The surface this antibody covers is a strand-rich patch lined with aromatic side chains, bordered by a loop that carries a proline and a lysine. It belongs to a DUF1905 domain-containing protein from Microbacteriaceae. Every structure and every binding outcome below comes from computation; nothing here has been measured at the bench.

Target sequence: MTGATHTFSAALWLWDFEGGTAWVFATLPERASDAIANVPRAPKPGFGSIRVDVILGGSRWSTSIFPDSKMGRYILPIKKAVRKAEGVDVDDTVEITVTTMD
Starting antibody, heavy chain (HC) then light chain (LC): VH: DVQLQESGPGLVKPSQSLSLTCSVTGYSSTGDYAWSWIRQFPGNKLEWMGYIYEEAVIGFNPSLKSRFSITRDTSKNQFFLKLNSVTTEDTATYYCTRIDLDIGAMDFWGQGTSVTVSS VL: DIQLTQTTSSLSASLGDRVTISCRASQDISNYLNWYQQKPDGTVKLLIYYASNLHSGVPSRFTASGSGRDYSLAISNLEQEDIATYFCQQYGSRPTTFGGGTKLEIK

Backbone model:
């Protein structure tokens, strides 16, 4: 792992699509998002996704973060299993650490 | 070897909902993958509909507005399309695909399933 | 939305020929472009990712190049199995979009 580590607080929010499936996300703050976006990378197309290791409380997992097309920030999906394990849910503010896996 | 197979009705009446299933076999959990639906209209035009990562919807084509939904059941290795309030303009061949996020391409496609919307 | 234009909708060539298929984007897409082959039976396969990288298992007679707005796919030593429609796809901007396709026939 040669990627950078970013620690931040974020409120969990629900993305509820009309006629679709809702899911819970955390939005990376602008500073972290800009730092991640500005790293020169080999062609990593993933529709703009970046592979990360995540720490939230006692939970640690690997996943991808995705650009939010309208806000210039990355969003991180937070699985139900993680939310149950950590006792957190929508509107809670949590401390999250992401490490990019470039 | 990964294989994707679409299933669902071939004929749907206008104003009804279209529901399709993509069954994934031979899938390895190694790698970073998203799952998507593509449709091909008469005349060959391809349109991306949306994609899901794990069980979270990450994006969809705004041209579908709120008519489209995509869901995934990771325990069954299946993902699903629902398209509400269909019209004859939704007549197309529907493909499910795997997106390899490390290369940014749809590296495996289903065989496609033809759906006709007609009275 | 980014439009991809494949100006040649159909082309005909002989076995052993070399052909080139063009794809032009409505704006710079920074090599975020893929090529797919759709056989007459509807089967679709990835050929090229990120403008020029050959996908695993694709014959080396397929090559691709381009930058900015202009991209091309070349097929040398045409074989019967190359009868197909070829699509470019951009993912430099959402939504991802496809070219209109170029149908290749072998005489």
């Amino acid at each position: 792992m040669t990627g950078a580590t970013h620690t931040f607080s974020a409120a969990l929010w629900l993305w509820d699509f009309e006629g679709g499936t809702a899911w819970v996300f955390a939005t990376l703050p602008e500073r972290a998002s800009d730092a991640i976006a500005n790293v020169p990378r080999a062609p990593k197309p993933g529709f703009g996704s970046i592979r990360v290791d995540v720490i939230l409380g006692g939970s640690r997992w690997s996943t991808s973060i995705f650009p939010d097309s309208k806000m210039g920030r990355y969003i991180l999906p937070i699985k139900k299993a993680v939310r149950k394990a950590e006792g957190v849910d929508v509107d809670d503010t949590v401390e999250i650490t992401v490490t990019t896996m470039d | 070897d990964v294989q994707l197979q679409e299933s669902g009705p071939g004929l749907v009446k206008p104003s009804q909902s279209l529901s399709l299933t993509c069954s994934v076999t031979g899938y390895s959990s190694t790698g970073d993958y998203a799952w998507s639906w593509i449709r091909q209209f008469p005349g060959n035009k391809l349109e991306w509909m949306g994609y899901i990562y794990e069980e979270a919807v990450i994006g969809f084509n705004p041209s579908l507005k709120s008519r489209f939904s995509i869901t995934r059941d990771t325990s069954k290795n299946q993902f699903f399309l629902k398209l509400n309030s269909v019209t004859t303009e939704d007549t197309a061949t529907y493909y499910c695909t795997r997106i390899d996020l490390d290369i940014g391409a749809m590296d495996f496609w289903g065989q496609g399933t033809s759906v006709t919307v007609s009275s | 939305d980014i439009q991809l234009t494949q100006t040649t909708s159909s082309l005909s060539a002989s076995l052993g020929d070399r052909v080139t298929i063009s794809c032009r984007a409505s704006q710079d897409i920074s090599n975020y472009l893929n090529w797919y082959q759709q056989k007459p039976d509807g089967t679709v396969k990835l050929l090229i990712y990120y403008a020029s990288n050959l996908h695993s298992g694709v014959p080396s007679r397929f090559t691709a190049s381009g930058s900015g707005r202009d991209y091309s796919l070349a097929i040398s030593n045409l074989e019967q199995e190359d009868i197909a429609t070829y699509f470019c796809q951009q993912y430099g901007s959402r939504p991802t979009t496809f070219g209109g396709g170029t149908k290749l026939e072998i005489k």

Residues are numbered sequentially along each chain shown, not by an antibody scheme. On the target, W15, F17, W23, F25 and F66 form the greasy part of the patch, R51, S64 and T63 add polarity, and the loop K44, P45, G46, F47 sits at the edge. In the starting model, HC CDR2 lies over the aromatic strands, HC CDR3 reaches F47 and R51, and the LC tyrosines cover P43 and P45. Each design below mutates the best version so far, which I call the reference.

### Design 1: HC F60V/I103V

HC F60, in CDR2, packs against the target's W15 and F17. HC I103, in CDR3, only grazes P45. Both mutations trim a hydrophobic side chain without making it polar.

This design is far superior by the score and becomes the reference. V60 keeps F17 but gives up W15, while V103 still makes only light contact, now with P45 and G46. Elsewhere, HC Y53 gains an H-bond to S64 and HC S66 a backbone-backbone H-bond with G19, while HC I58 loses F25 and HC T71 loses T21. One possible reading is that a smaller residue at 60 relieves crowding, but the mixed contacts don't settle it, and the two mutations aren't separated.

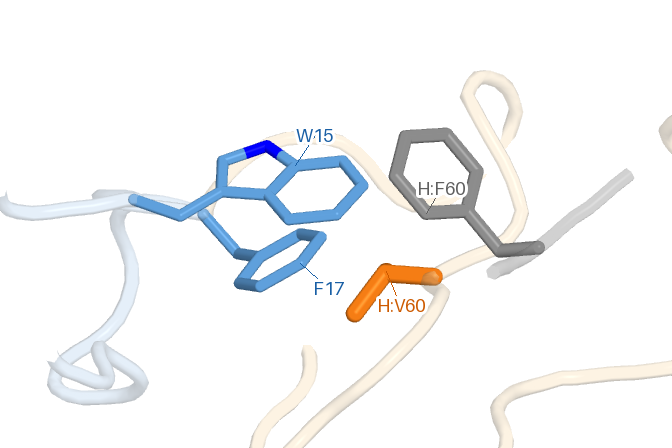
Close-up of HC F60V with target residues W15 and F17; the old side chain is gray, the new one orange and the target blue. Only one of the repeated predictions is pictured each time, with dashes for its possible hydrogen bonds; a bond that most other predictions lack is treated as absent in the text.

### Design 2: HC L101F / LC Y49L/Y50W

HC L101, in CDR3, packs against F47 and F66 and shares a backbone-backbone H-bond with F47. LC Y49 (framework) and LC Y50 (CDR2) both rest on P45. The mutations enlarge the first, strip the ring from the second and widen the ring of the third.

By the score it is far inferior, so the reference stays. The model can't place the new complex with confidence, which leaves no new contacts to read. Phenylalanine is bulkier than leucine and may not fit between F47 and F66, though either LC mutation could also be to blame.

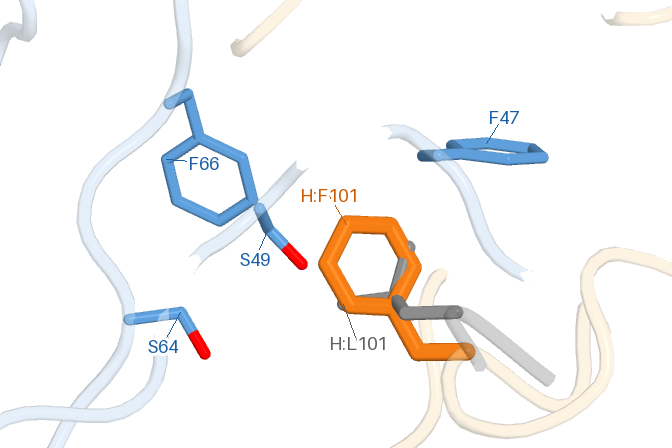
Close-up of HC L101F with target residues F47, S49, S64 and F66.

### Design 3: HC A56L/V103E

HC A56, in CDR2, is a small residue against W23 and P77. HC V103 lightly touches P45 and G46. One mutation adds bulk, the other a negative charge.

The score puts this design far below the reference, which is kept. No reliable placement emerges, so the new contacts are unknown. Leucine may simply be too large for the space alanine fills beside W23, but the added charge at 103 is an equally open suspect.

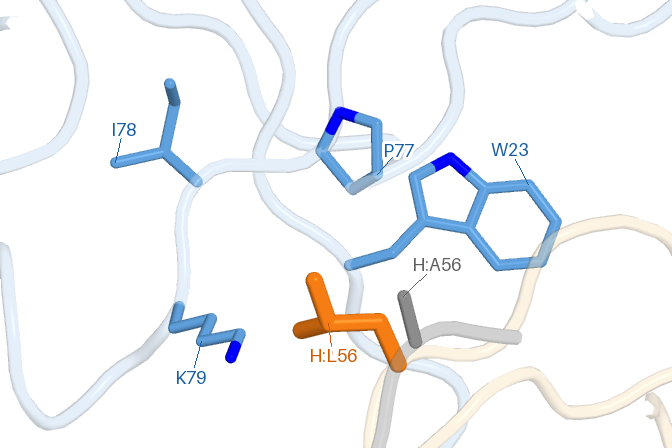
Close-up of HC A56L with target residues W23, P77, I78 and K79.

### Design 4: HC E55M / LC Y49K

HC E55, in CDR2, lies against W23 through the carbon part of its side chain. LC Y49 packs on P45. The mutations swap an acid for a greasy, flexible residue and an aromatic ring for a positive charge.

Far inferior by the score; the reference is unchanged. The predicted complex is again too uncertain to give contacts. Methionine next to a tryptophan looks reasonable on paper, so the contacts don't explain a problem there. Losing the tyrosine ring over P45 is the easier suspect, as an inference only.

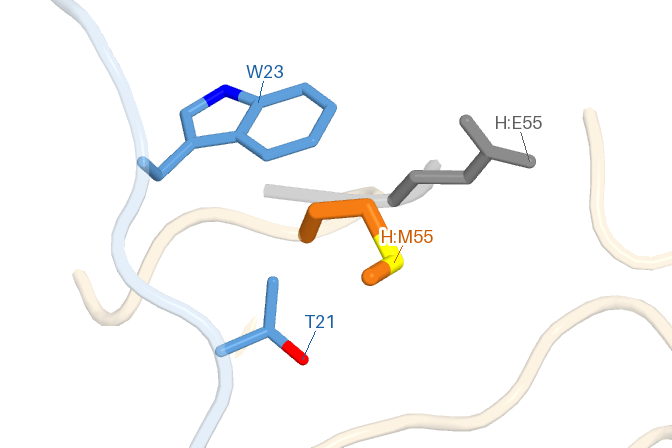
Close-up of HC E55M with target residues T21 and W23.

### Design 5: HC E54Q/D102Q

HC E54, in CDR2, H-bonds to T63. HC D102, in CDR3, forms a salt bridge with R51 and a backbone-backbone H-bond with G46. Both mutations replace an acid with a neutral amide.

This one is far inferior by the score, and the reference carries on. The model no longer settles on a confident interface. Glutamine can still H-bond but can't pair its charge with R51, so the lost salt bridge at 102 is a plausible cause. The contribution of E54Q can't be split off.

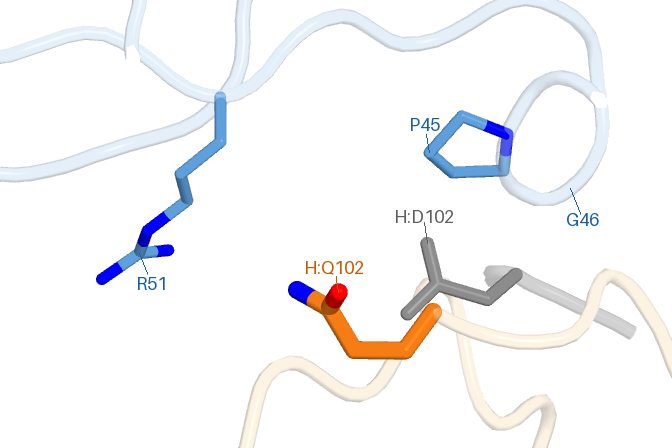
Close-up of HC D102Q with target residues P45, G46 and R51.

### Design 6: HC Y53E / LC Y32F/Y50D

HC Y53, in CDR2, packs on S64 and F66 and H-bonds to both the side chain and the backbone of S64. LC Y32, in CDR1, skims K44, P45 and G46. LC Y50 rests on P45. Two tyrosines become acids, and the third loses only its hydroxyl.

The result is far inferior by the score, leaving the reference in place. There is no dependable new pose to describe. Glutamate at 53 would set a negative charge against the aromatic F66 in place of a ring, a likely but unisolated cause.

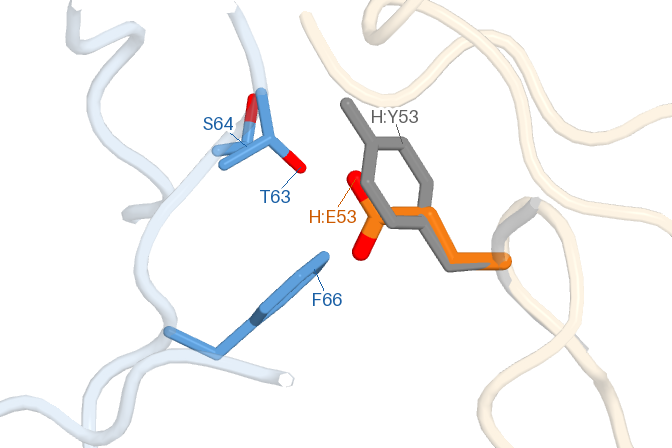
Close-up of HC Y53E, laid onto the earlier design's pose, with target residues T63, S64 and F66.

### Design 7: HC G59D / LC Y32N

HC G59, in CDR2, just brushes F17. LC Y32 has its light contact with K44, P45 and G46. The mutations put a charge on the first and replace the aromatic ring of the second with a small polar group.

It is inferior by the score, though not drastically, and the reference holds. Here the interface is still resolved. D59 brushes W15 instead of F17, and N32 keeps P45 and G46 but not K44. HC I58 regains F25, HC T71 regains T21 and LC Y50 picks up P43, yet three backbone-backbone H-bonds disappear: S66 with G19, L101 with F47 and D102 with G46. My inference is that an acid sits poorly among aromatics such as W15 and F17.

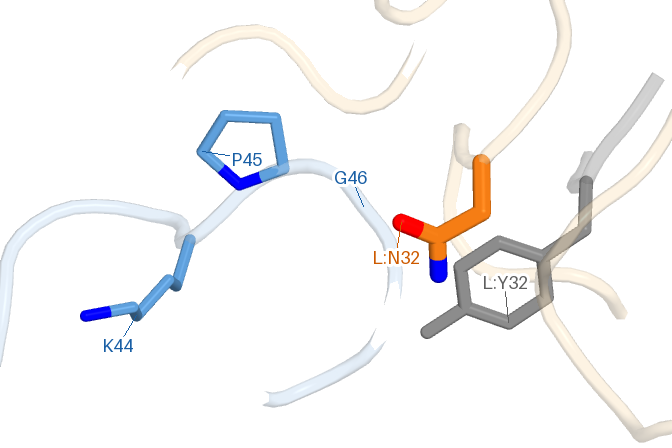
Close-up of LC Y32N with target residues K44, P45 and G46.

### Design 8: HC A34L/Y53F/I58L

HC A34, in CDR1, has no steady contact with the target. HC Y53 packs on S64 and F66 with its two H-bonds to S64. HC I58, in CDR2, packs on F66. All three mutations make the surface greasier or reshape what is already greasy.

This design is superior by the score and becomes the new reference. L34 now packs on F47, F53 touches S64, F66 and P77, and L58 covers both F25 and F66. The price is the Y53 H-bonds, the S66 link to G19 and an H-bond from the HC I70 backbone to T21. The extra hydrophobic contact probably outweighs the lost polar ones, but which mutation matters most is unknown.

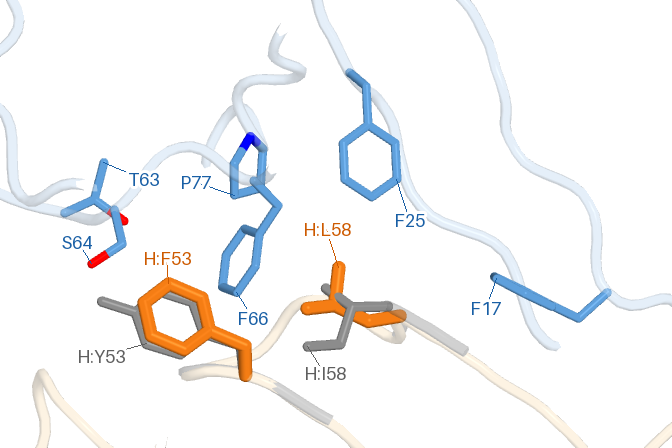
Close-up of HC Y53F and I58L with target residues F17, F25, T63, S64, F66 and P77.

### Design 9: HC G59S / LC Y49E/Y50R

HC G59 still only brushes F17, and LC Y49 and Y50 both pack on P45. The mutations add a small hydroxyl at 59 and turn the two neighboring tyrosines into an acid and a base.

By the score it falls far short of the reference, which remains. The model finds no trustworthy arrangement. Replacing both rings over P45 with charged, non-aromatic side chains is the most natural explanation, though G59S can't be cleared.

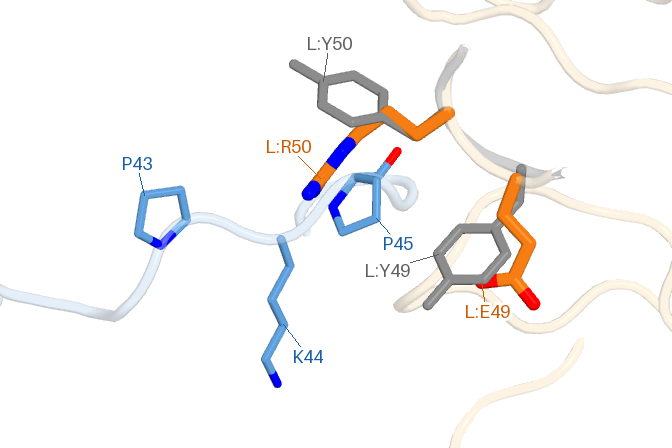
Close-up of LC Y50R and Y49E, laid onto the earlier design's pose, with target residues P43, K44 and P45.

### Design 10: HC V57S/V103F / LC Y50M

HC V57, in CDR2, packs on F17 and T21. HC V103 has its slight contact with P45 and G46, and LC Y50 lies on P45. The mutations make 57 polar, 103 large and aromatic, and 50 flexible and non-aromatic.

Far inferior by the score, so nothing is carried forward. The new interface can't be read with any confidence. Serine offers less hydrophobic surface to F17 than valine does, which may hurt, but three mutations share the result.

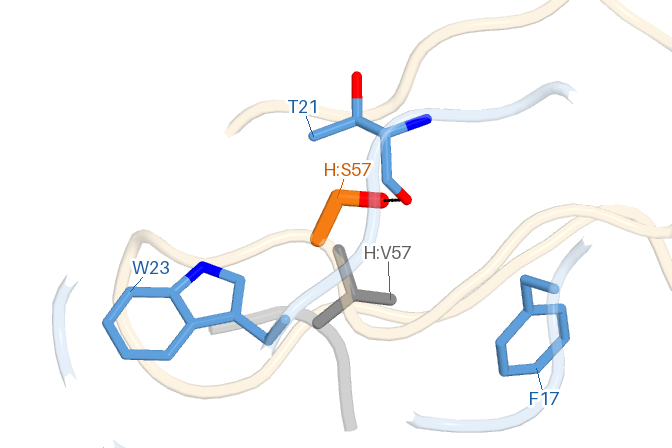
Close-up of HC V57S with target residues F17, T21 and W23.

### Design 11: HC V57P / LC G92K

HC V57 is the same residue against F17 and T21. LC G92, in CDR3, makes no steady contact with the target. The mutations bring in a rigid, nonpolar ring and a long positive charge.

The score rates this design superior, and it becomes the reference. P57 keeps F17 and T21 and adds W23, while the HC I70 backbone H-bond to T21 returns. K92 still touches nothing steadily. The contacts therefore point toward the wider nonpolar surface of proline, but no design tests it without G92K.

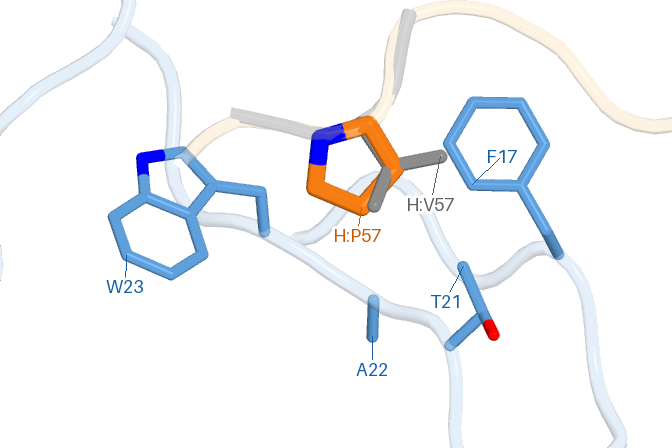
Close-up of HC V57P with target residues F17, T21, A22 and W23.

### Design 12: HC L58F/D102Y / LC R94L

HC L58 packs on F25 and F66. HC D102 now has its salt bridge with K44, packs on it, and keeps the backbone-backbone H-bond with G46. LC R94, in CDR3, barely reaches W15. The mutations introduce two aromatics and remove one positive charge.

The design is far inferior by the score, and the reference stands. F58 holds F66 but drops F25, Y102 keeps G46 and gains an H-bond to S64, L94 touches nothing steadily, and HC A56 loses P77. Tyrosine can't replace the acid's charge pairing with K44, which is a likely part of the loss.

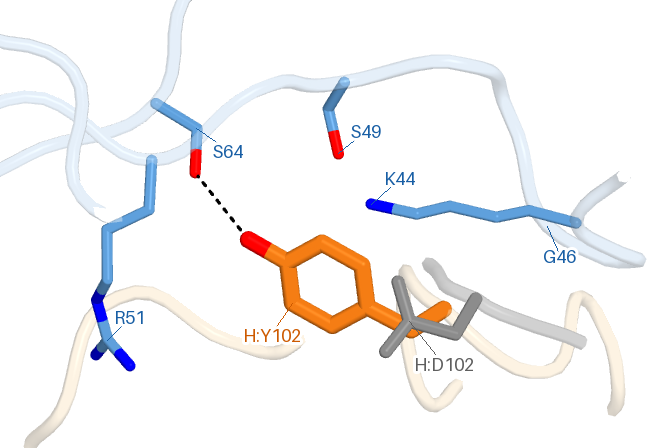
Close-up of HC D102Y with target residues K44, G46, S49, R51 and S64.

### Design 13: HC F53I/L101I

HC F53 packs on S64, F66 and P77. HC L101 packs on F47 and F66, with its backbone-backbone H-bond to F47. Both become isoleucine, so the patch stays hydrophobic but changes shape.

It scores far inferior, and the reference is retained. No confident complex is predicted. Isoleucine lacks the flat ring that F53 offers F66, which may matter, as may the changed branching at 101.

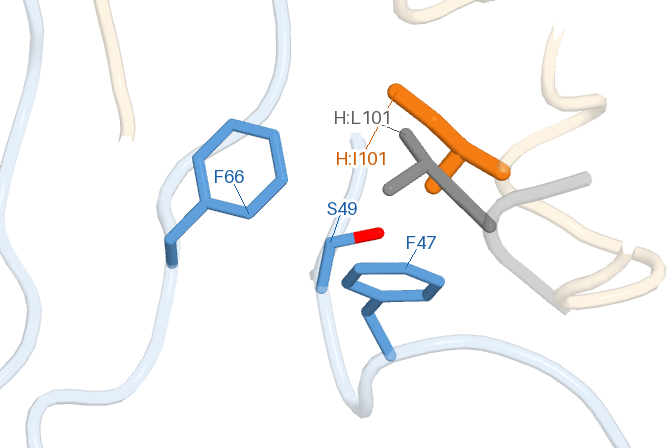
Close-up of HC L101I with target residues F47, S49 and F66.

### Design 14: HC D32V/L101Y

HC D32, in CDR1, forms a salt bridge with R51. HC L101 has the same F47 and F66 contacts as before. One mutation removes a charge, the other adds a larger, partly polar ring.

Once more the design is far inferior by the score, and the reference doesn't move. Its pose is too uncertain to yield contacts. Valine can neither pair with R51 nor H-bond through its side chain, a plausible cause alongside the bulk at 101.

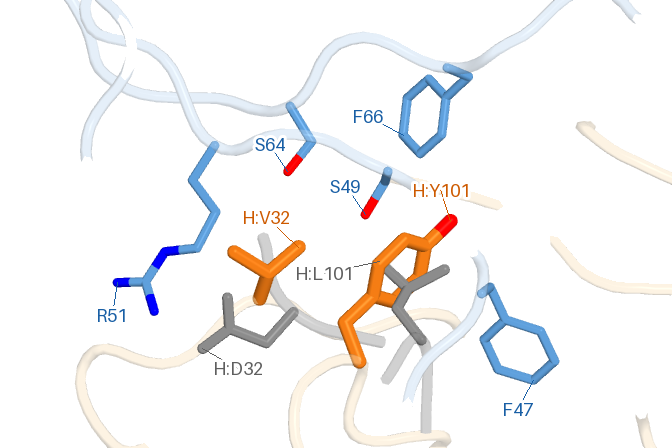
Close-up of HC L101Y and D32V with target residues F47, S49, R51, S64 and F66.

### Design 15: HC D32N/F53Y

HC D32 makes its salt bridge with R51, and HC F53 packs on S64, F66 and P77. The first mutation removes the charge but keeps polarity; the second restores a hydroxyl to the ring.

By the score this design is level with the reference, which is kept. N32 packs on R51 and H-bonds to S64. Y53 H-bonds to R51 and S64, including the S64 backbone, and stays on S64 and F66 but leaves P77. The new H-bonds may roughly repay the lost salt bridge.

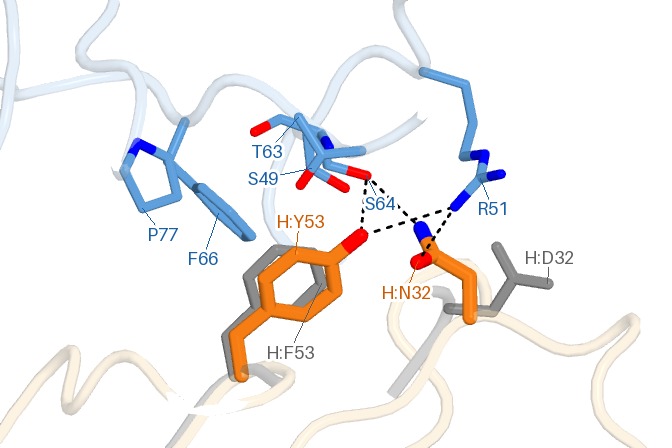
Close-up of HC F53Y and D32N with target residues S49, R51, T63, S64, F66 and P77.

### Design 16: HC A56G/L101V

HC A56 packs on W23 and P77, and HC L101 on F47 and F66. Both mutations shave off carbon.

It is inferior by the score, and the reference survives. G56 only grazes W23, and V101 keeps F47 with its backbone-backbone H-bond but loses F66. HC D32 gains an H-bond to S64. Less hydrophobic contact is the simplest inference, with the share of each mutation unknown.

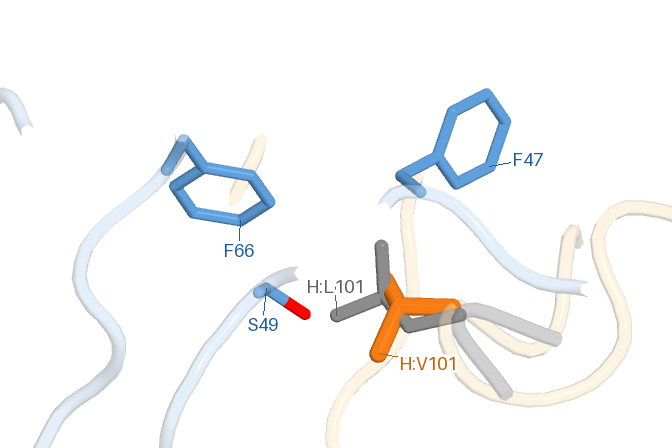
Close-up of HC L101V with target residues F47, S49 and F66.

### Where it ends up

The best version overall is Design 11, which carries HC A34L/Y53F/V57P/I58L/F60V/I103V and LC G92K. It is far superior to the starting antibody by the score, and its predicted interface is confident.

Final sequence: VH: DVQLQESGPGLVKPSQSLSLTCSVTGYSSTGDYLWSWIRQFPGNKLEWMGYIFEEAPLGVNPSLKSRFSITRDTSKNQFFLKLNSVTTEDTATYYCTRIDLDVGAMDFWGQGTSVTVSS VL: DIQLTQTTSSLSASLGDRVTISCRASQDISNYLNWYQQKPDGTVKLLIYYASNLHSGVPSRFTASGSGRDYSLAISNLEQEDIATYFCQQYKSRPTTFGGGTKLEIK

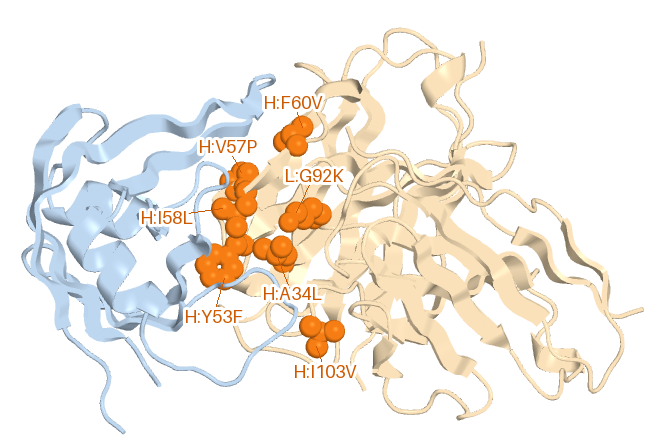
The whole final complex, target in pale blue and binder in pale orange, with side chains that differ from the start as orange spheres.

### What this target wants from a binder

The predictions favor a hydrophobic HC CDR2 over the aromatic strands. Position 53 wants an aromatic ring on F66: phenylalanine and tyrosine both serve, while the designs with glutamate or isoleucine fall far behind. Position 57 favors nonpolar proline, 58 leucine and 60 the smaller valine. Position 56 seems to want alanine's size, since designs with leucine or glycine there both lose. Glycine at 59 is the safer choice.

In HC CDR3, leucine at 101 bridges F47 and F66, and every design that replaces it scores lower. An acid at 102 suits the basic R51 and K44. At HC 32, a polar residue facing R51 appears sufficient. On the LC, keep tyrosines 49 and 50 over P45.

Avoid charges against the aromatic patch, extra bulk at HC 56 or 101, and loss of the LC rings. Most of these mutations were tested in company, so treat each lesson as a strong hint rather than an isolated effect.